# Side-chain replacements in a minibinder against a DUF3108 domain

The target was a bacterial DUF3108 domain-containing protein. Its site consisted of β-strands and their connecting loops, where aromatic and aliphatic side chains lay among charged ones.

Target sequence: MRTLVNIFPLKLKLRKMIMVRTLSAITVAMSLSTLSAVAQKSKATAPDYFPLRVGDSWTYRNTSDGSQYSLKVVSEEKQADGSVRYHVEKLAGVKILTWFSKVSGWVLMHLESYPEHEGLQAAYEPARQYLKNPLVTGSNWTWKGKDQTQTDIEETNKVFGFEKVTVPAGKFRAIKVVSQVGGGVQMTKTYWYAEGVGLIKSTTEGRGITYGSELAAYSFKKK

Starting binder, a helical protein of 86 residues: MDIKSSFEELLDAFESNVDPDEIIEIVEDKTSELLGDPEFQKSPKYQEKLKEIREVAEKKDPTREEVEEALLSLAQLIFSVLVFML

Computed backbone of the complex, before any changes:
């Protein structure tokens, strides 16, 4: 009787792919060390548009179908190079684990994974420059890299101005960032961030695909 | 196209002990759907990858390993898109 699904060979292949890709993270750490001196003056009181503290959580409502999903910061580790690594768990029917780091004002996204099947991941080389803290009206940045499929991806990010944003969680003064994504599926992502809270609202637009998220609740429990 | 449902369907195929012929049907159905999707049609890179995956499903007598690799490649492609949407 060989009715048991033996996914071991498939999981092993996925693990090998992950292990090969994780060696690339060393390059990211070396490039980040050159930024710390430039950001020295602003670090003490700089506004934080992407706060990540262990135990903090957010609940979002998907505007297309009304379903809710949550994010929770599940770990925080200070690294030898002065950067801080964070793991954020998203529960959206599926579990997605995201590895961020914060260094010299940058929020870098290294990896998004489906932990129930090791190797199903989007591992970015170099790490995605997800957000530049503090967000300043009129600034921009571009990230170019590859994901696990070796697909070239480019994100061109432009910081617009502040707007009043009303979502189920309340009214916020949020700064808008528009990201033009190319290389893979082309899309426009729009984000609204509130200082000290993080993402308030987002939209993803492409032909045939429309997706939106609105903050429904958040819980910050820190000591 | 519902990317999240597509990903969940592919995961279910991973976790099930399905015949190679069933894997081929899943791959053919999903690649046909994605190749016809207006958003994926604008991406030459994704069109190329989808066609490569479909060619495995269209081979005469593909090995079980070949069809499982095609399913994995498709799941990986869909996951990469899904995480950008969420």
């Amino acid at each position: 009787m060989r009715t048991l699904v033996n996914i071991f060979p498939l999981k092993l292949k996925l693990r090998k792919m992950i292990m090969v890709r994780t060696l690339s993270a060393i390059t990211v750490a070396m490039s980040l060390s050159t930024l710390s001196a430039v950001a020295q003056k602003s670090k003490a009181t700089a506004p934080d548009y992407f706060p990540l503290r262990v135990g903090d959580s957010w609940t979002y409502r998907n505007t297309s179908d009304g379903s809710q999903y949550s994010l929770k910061v599940v770990s925080e580790e200070k690294q030898a190079d002065g950067s801080v690594r964070y793991h954020v768990e998203k529960l959206a029917g599926v579990k997605i684990l995201t590895w961020f780091s914060k260094v010299s004002g940058w929020v870098l996204m290294h990896l998004e994974s489906y932990p129930e099947h090791e190797g199903l991941q989007a591992a970015y080389e170099p790490a995605r420059q997800y957000l530049k803290n503090p967000l300043v009206t009129g600034s921009n940045w571009t990230w170019k890299g590859k994901d696990q499929t070796q697909t070239d991806i480019e994100e061109t990010n432009k910081v617009f101005g502040f707007e009043k944003v009303t979502v189920p969680a309340g009214k916020f003064r949020a700064i808008k960032v528009v990201s033009q994504v190319g290389g893979g599926v082309q899309m426009t992502k729009t984000y609204w961030y509130a200082e000290g809270v993080g993402l308030i609202k987002s939209t993803t637009e492409g032909r045939g695909i429309t997706y939106g998220s609105e903050l429904a609740a958040y819980s910050f429990k820190k000591k | 196209m519902d990317i999240k449902s597509s990903f969940e369907e592919l995961l279910d195929a991973f976790e099930s002990n399905v015949d190679p012929d069933e894997i081929i049907e899943i791959v053919e159905d999903k690649t046909s759907e994605l190749l016809g999707d207006p958003e994926f049609q604008k991406s030459p890179k994704y069109q190329e990858k989808l066609k490569e995956i479909r060619e495995v499903a269209e081979k005469k007598d593909p090995t079980r390993e070949e069809v499982e690799e095609a399913l994995l490649s498709l799941a990986q492609l869909i996951f990469s898109v899904l995480v950008f949407m969420l």

Every structure described here, and every gain, loss or lack of change, was estimated by computation rather than measured. Each mutant was built from the running best and compared with it.

## 1. Ser16Asp + Val83Lys

Ser16Asp + Val83Lys was predicted to bind far worse, and no reliable complex emerged. Binder Ser16 had made no lasting contact, whereas Val83, in helix 5, had rested against target Ile96 and Glu112. A long, charged lysine may have fitted poorly there, although the replacements were not tested separately.

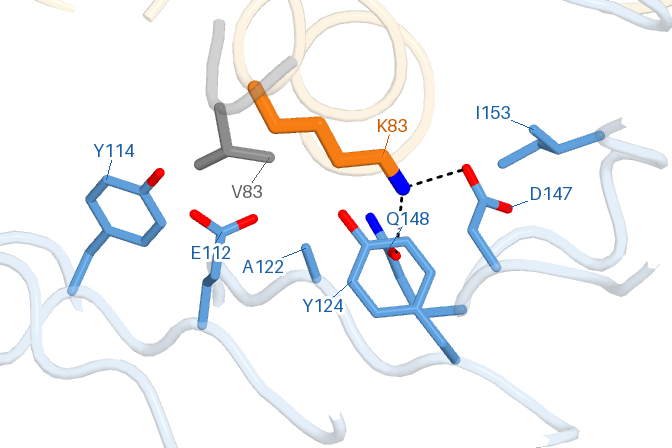
Val83Lys near target Glu112, Tyr114 and Tyr124, with the old side chain gray, the new one orange and target residues blue. In every panel, a dashed line is a polar contact in that particular model; only those that persist from model to model count as bonds in the text.

## 2. Tyr46Val + Glu69Pro

Tyr46Val + Glu69Pro ranked far worse, leaving the binding arrangement uncertain. Binder Tyr46, in helix 4, had covered target Gly184 and Val185, which a short valine might not reach. Glu69 had no steady partner, but proline could have disrupted helix 5.

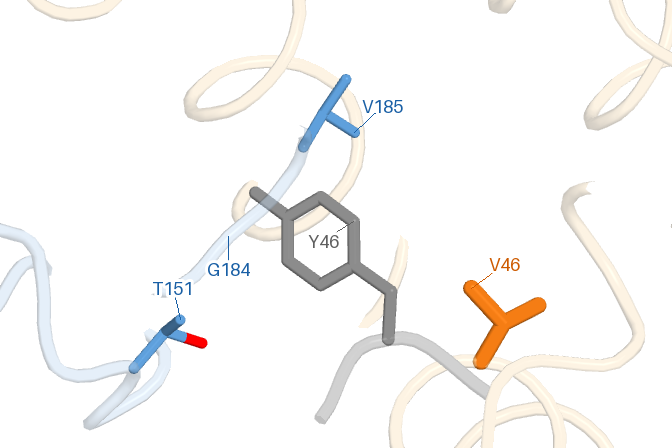
Tyr46Val laid onto the earlier pose, beside target Thr151, Gly184 and Val185.

## 3. Glu15Asp + Ser16Met + Leu77Phe + Phe79Pro

Glu15Asp + Ser16Met + Leu77Phe + Phe79Pro was expected to reduce affinity sharply, and could not be placed with confidence. Binder residues 15, 16 and 77 had made little or no contact. Phe79, in helix 5, had nestled among target Ile96, Glu112, Ser113, Tyr114, Leu120 and Gln121. Proline was therefore the likeliest cause, since it removed both the aromatic ring and a backbone hydrogen-bond donor.

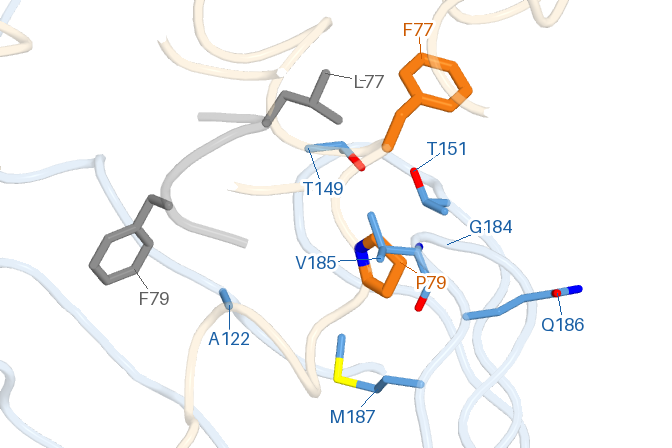
Phe79Pro and Leu77Phe laid onto the earlier pose, with target Ala122, Thr149 and Val185.

## 4. Phe84Trp

Phe84Trp was predicted to bind better and became the running best. Near the end of helix 5, Phe84 had occupied a pocket lined by target Tyr124, Arg128, Ile153, Glu155, Val181 and Met187. In a shifted pose, tryptophan retained these neighbors and the backbone hydrogen bond to target Lys189, while also reaching Val185 and hydrogen-bonding to Tyr124. The larger ring probably filled the pocket more completely.

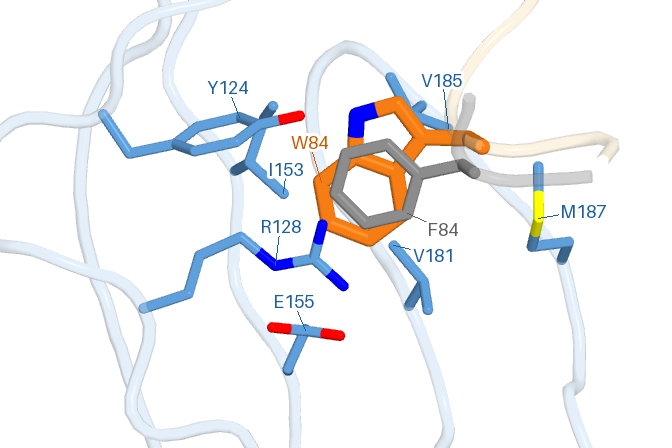
Phe84Trp among target Tyr124, Arg128, Ile153, Val181 and Met187.

## 5. Lys4Arg + Glu15His + Lys45Tyr + Ala75Glu

Lys4Arg + Glu15His + Lys45Tyr + Ala75Glu was computed to be unfavorable. Binder Arg4 preserved a hydrogen bond to the target Ala92 backbone, and His15 removed a like-charge pairing with target Glu116. Tyr45 and Glu75 turned glancing contacts into hydrogen bonds with target Thr151 and His117, respectively. The pose moved and binder Tyr46 left target Thr151, but the contacts offered no clear explanation.

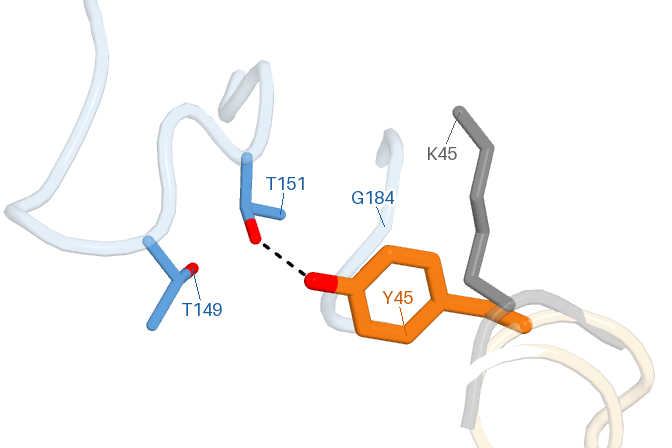
Lys45Tyr beside target Thr149, Thr151 and Gly184, with the old binder laid onto the new pose.

## 6. Phe7Met + Ser43Pro

Phe7Met + Ser43Pro was predicted to impair binding. In helix 1, methionine kept the phenylalanine's contacts with target Tyr114 and Leu120 but lost Val94. Loop residue 43 remained marginal to the interface. As the binder shifted, its Trp84 also lost target Met187, so looser hydrophobic packing was a plausible cause.

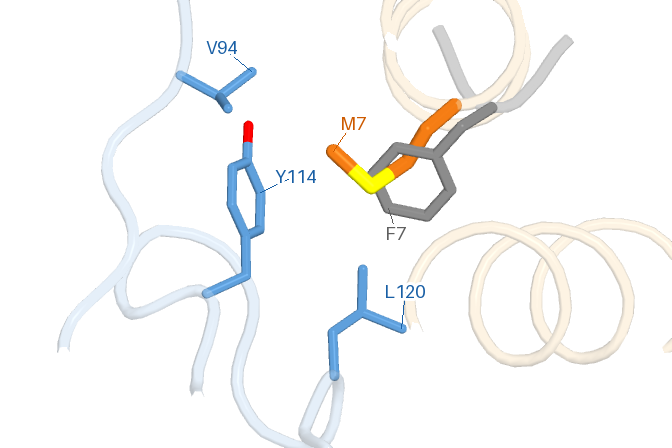
Phe7Met with target Val94, Tyr114 and Leu120.

## 7. Val83Ala

Val83Ala ranked far worse. Valine had pressed against target Glu112, whereas alanine only grazed Glu112, Ala122 and Tyr124. The binder moved, and its Phe79 lost target Ile96. The branched side chain apparently helped to seat helix 5.

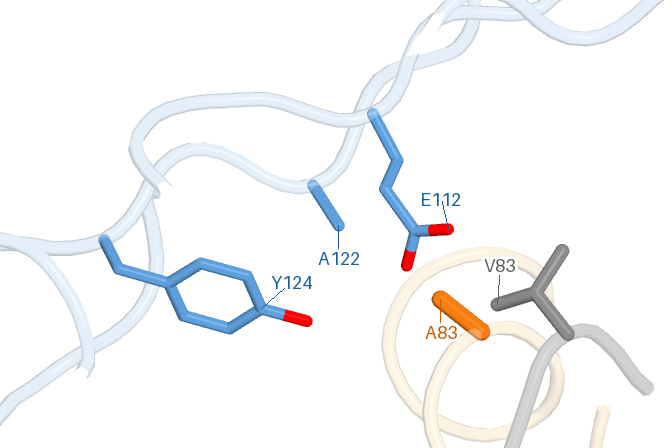
Val83Ala with target Glu112, Ala122 and Tyr124.

## 8. Phe79Met

With Phe79Met, predicted affinity fell steeply, and no dependable pose was found. Methionine was still hydrophobic, so the result suggested that the surface around target Ile96, Tyr114 and Leu120 favored the flat, rigid shape of the ring.

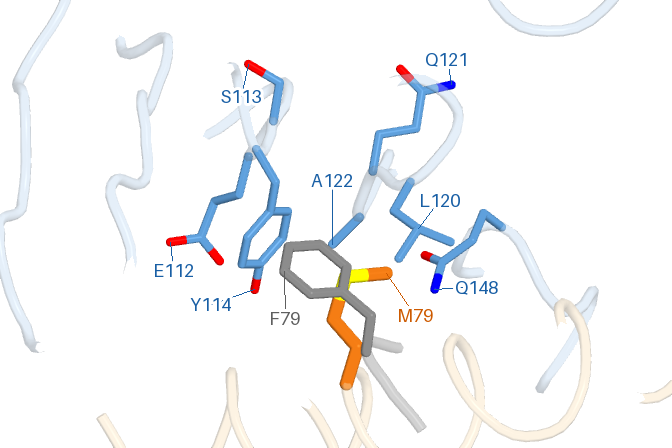
Phe79Met near target Glu112, Tyr114, Leu120 and Gln121.

## 9. Lys42Ala + Phe79Arg

Lys42Ala + Phe79Arg was predicted to bind worse. Binder Lys42 had only brushed target Gln186, and alanine made no steady contact. Arg79 formed a salt bridge with target Glu112 and a hydrogen bond to Tyr114, but gave up Ile96 and Leu120 as the pose changed. These polar bonds may have partly compensated for the missing ring.

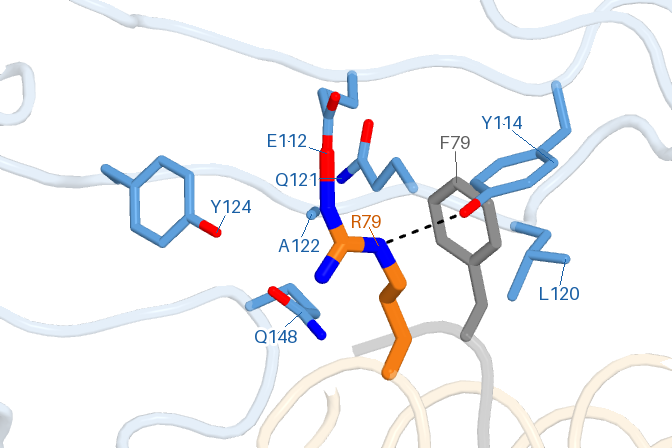
Phe79Arg with target Glu112, Tyr114 and Ala122.

## 10. Leu72Phe

Leu72Phe was expected to enhance affinity and was carried forward. From helix 5, leucine had contacted target Leu120, while phenylalanine extended across His117 and Gly119 as well. The broader side chain probably covered this target loop more effectively.

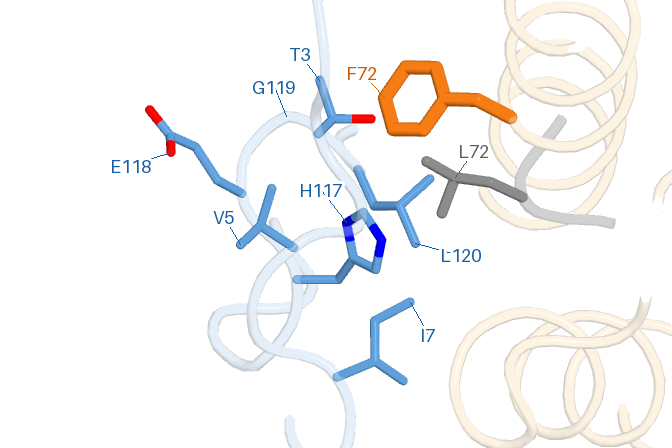
Leu72Phe beside target His117, Gly119 and Leu120.

## 11. Ile3Leu + Glu15Asp + Glu39Asp + Ser43Thr

Ile3Leu + Glu15Asp + Glu39Asp + Ser43Thr ranked better, and all four were retained. In helix 1, Leu3 gained contact with target Arg207 and Asp15 hydrogen-bonded to target His117. In helix 3, Asp39 formed a salt bridge with target Arg207, which glutamate had merely lain against, and binder Asp37 joined it. Thr43 settled against target Thr151. Better charge pairing may have helped, but no replacement could be credited alone.

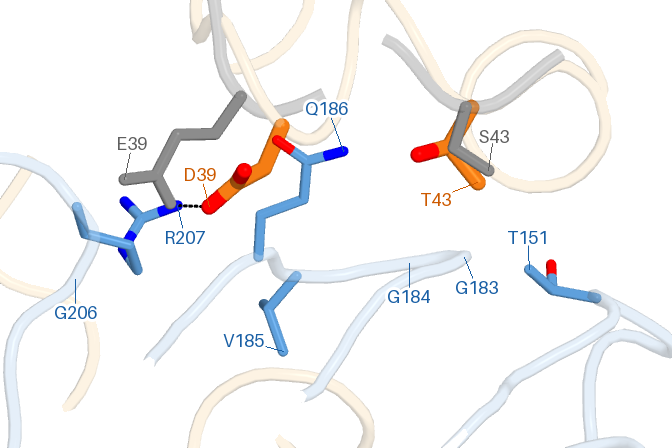
Glu39Asp and Ser43Thr with target Thr151, Val185 and Arg207.

## 12. Glu55Asp + Gln76Asn + Val83Pro + Met85Phe

Glu55Asp + Gln76Asn + Val83Pro + Met85Phe was expected to reduce affinity. Binder residue 55 stayed outside the interface, and Asn76 kept the hydrogen bond to the target Gln121 backbone. Pro83 exchanged target Glu112 for Tyr124, while residue 85 left target Arg207, Ile209 and Tyr211 for a hydrophobic patch including Phe50, Leu71 and Phe100. The repositioned binder lost its Lys4 hydrogen bond to target Ala92, and such disturbances may have outweighed the new packing.

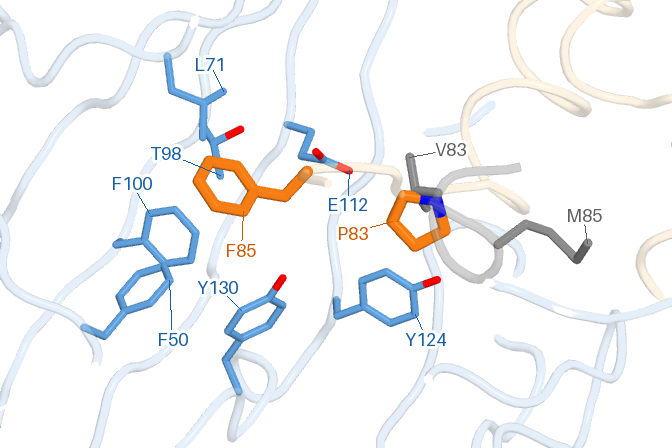
Met85Phe and Val83Pro with target Phe50, Phe100, Glu112 and Tyr124, the old binder laid onto the new pose.

## 13. Leu11Phe + Asp37Gly

Leu11Phe + Asp37Gly was computed to be highly unfavorable and yielded no trustworthy complex. Binder Leu11 had fitted against target Tyr114, His117 and Leu120, where a ring might have been too bulky. Glycine removed the salt bridge from loop residue Asp37 to target Arg207. Either change could have been responsible.

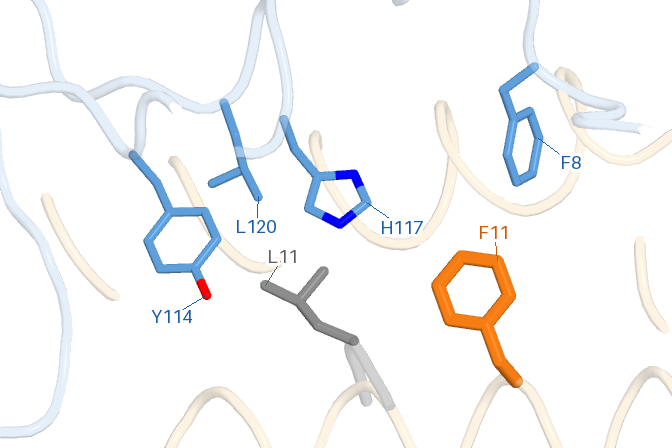
Leu11Phe laid onto the earlier pose, near target Tyr114, His117 and Leu120.

## 14. Phe40Tyr

Phe40Tyr was predicted to bind worse, although both rings, in helix 3, only skimmed target Arg207. The effect may have been indirect, since binder Leu3, Asp39 and Tyr46 lost contacts with target Arg207, Val185 and Asp147, respectively, while other packing formed.

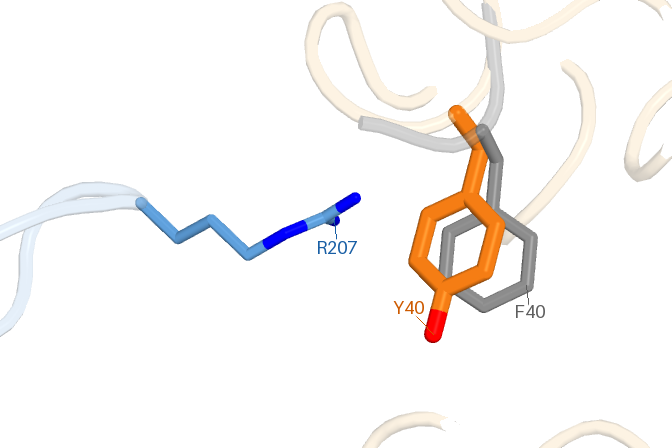
Phe40Tyr beside target Arg207.

## 15. Leu3Ile + Asp39Glu + Thr43Ser + Trp84Phe

Leu3Ile + Asp39Glu + Thr43Ser + Trp84Phe, which restored four starting residues, ranked worse. Binder Ile3 still touched target Arg207, but Glu39 lacked the salt bridge. Ser43 traded target Thr151 for Gly183 and Gly184, and Phe84 lost target Glu155 and Val185. The outcome agreed with mutants 4 and 11 without separating their contributions.

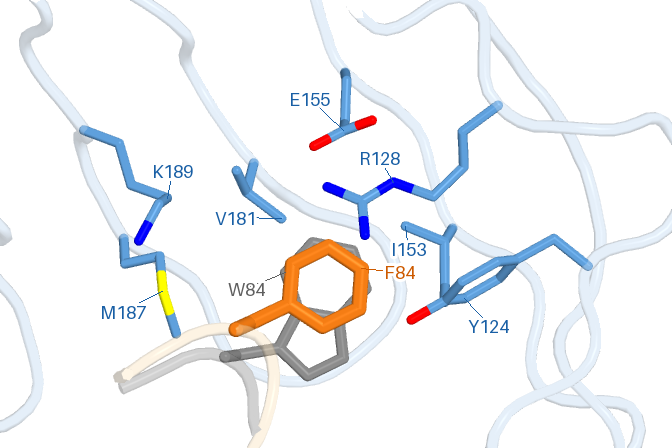
Trp84Phe among target Tyr124, Ile153, Glu155 and Met187.

## 16. Glu28Leu + Ser80Val

Glu28Leu + Ser80Val was predicted to improve binding and became the running best. Residue 28, in helix 2, had no steady target contact before or after. In helix 5, Ser80 had lightly touched target Ala122 and Thr149, whereas valine packed against Asp147. Its extra bulk may have filled a gap, though an indirect effect of Leu28 remained possible.

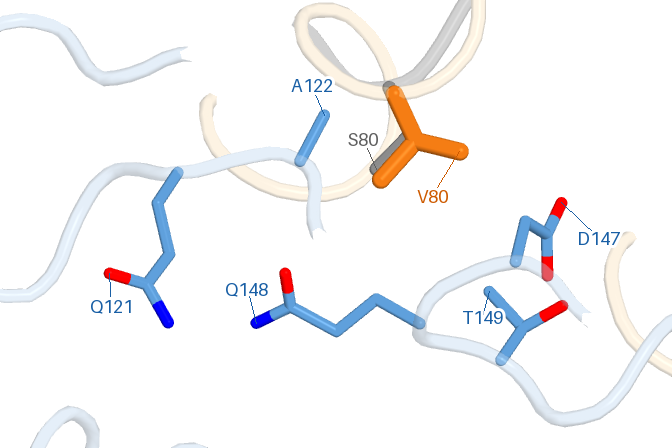
Ser80Val with target Ala122, Asp147 and Thr149.

## 17. Glu68Arg

Glu68Arg was computed to be about neutral and was not retained. In helix 5, glutamate had only grazed the target helix bearing Ile7, Leu10 and Lys11, and arginine made no persistent contact. Binder Phe14 also lost its contacts with that helix, suggesting that this edge of the interface contributed little.

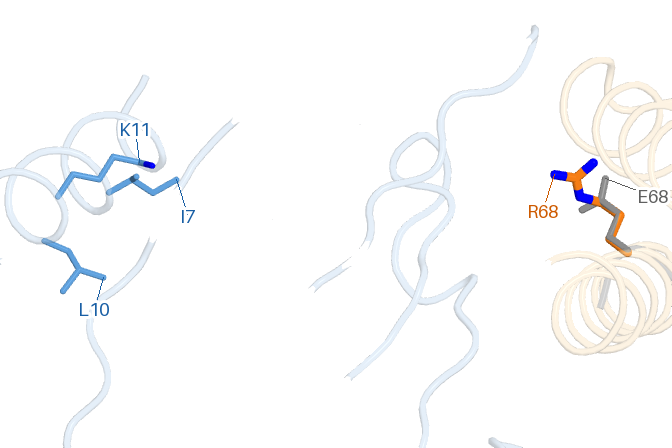
Glu68Arg near target Ile7, Leu10 and Lys11.

## The final design

The best design was mutant 16, which carried Ile3Leu + Glu15Asp + Glu28Leu + Glu39Asp + Ser43Thr + Leu72Phe + Ser80Val + Phe84Trp. It ranked far better than the start, and its interface was modelled with confidence.

Final sequence: MDLKSSFEELLDAFDSNVDPDEIIEIVLDKTSELLGDPDFQKTPKYQEKLKEIREVAEKKDPTREEVEEALFSLAQLIFVVLVWML

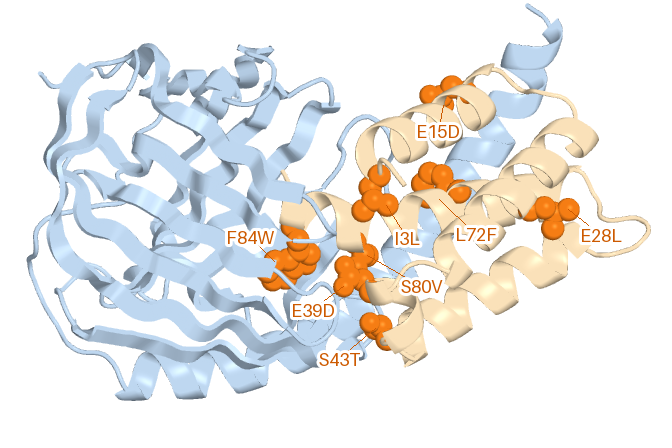
The final complex, with the target pale blue, the binder pale orange and side chains differing from the start as orange spheres.

## What the target favored

The predictions favored an interface centered on binder helix 5. Single replacements supported phenylalanine at 72 over the target His117–Leu120 loop, phenylalanine at 79 against target Ile96 and Tyr114, valine at 83 beside target Glu112, and tryptophan at 84 in the pocket around target Tyr124 and Met187.

Combined replacements gave less certain support for binder Phe7 and Leu11 against target Tyr114 and Leu120, Asp37 and Asp39 near target Arg207, Tyr46 by target Gly184, and Val80 against target Asp147.

The changes to avoid, by these predictions, were removing the ring at binder position 79, shrinking Val83, adding a hydroxyl to Phe40 and, more tentatively, placing proline in helix 5. New polar bonds alone did not ensure better predicted binding, particularly when they displaced well-fitted hydrophobic packing.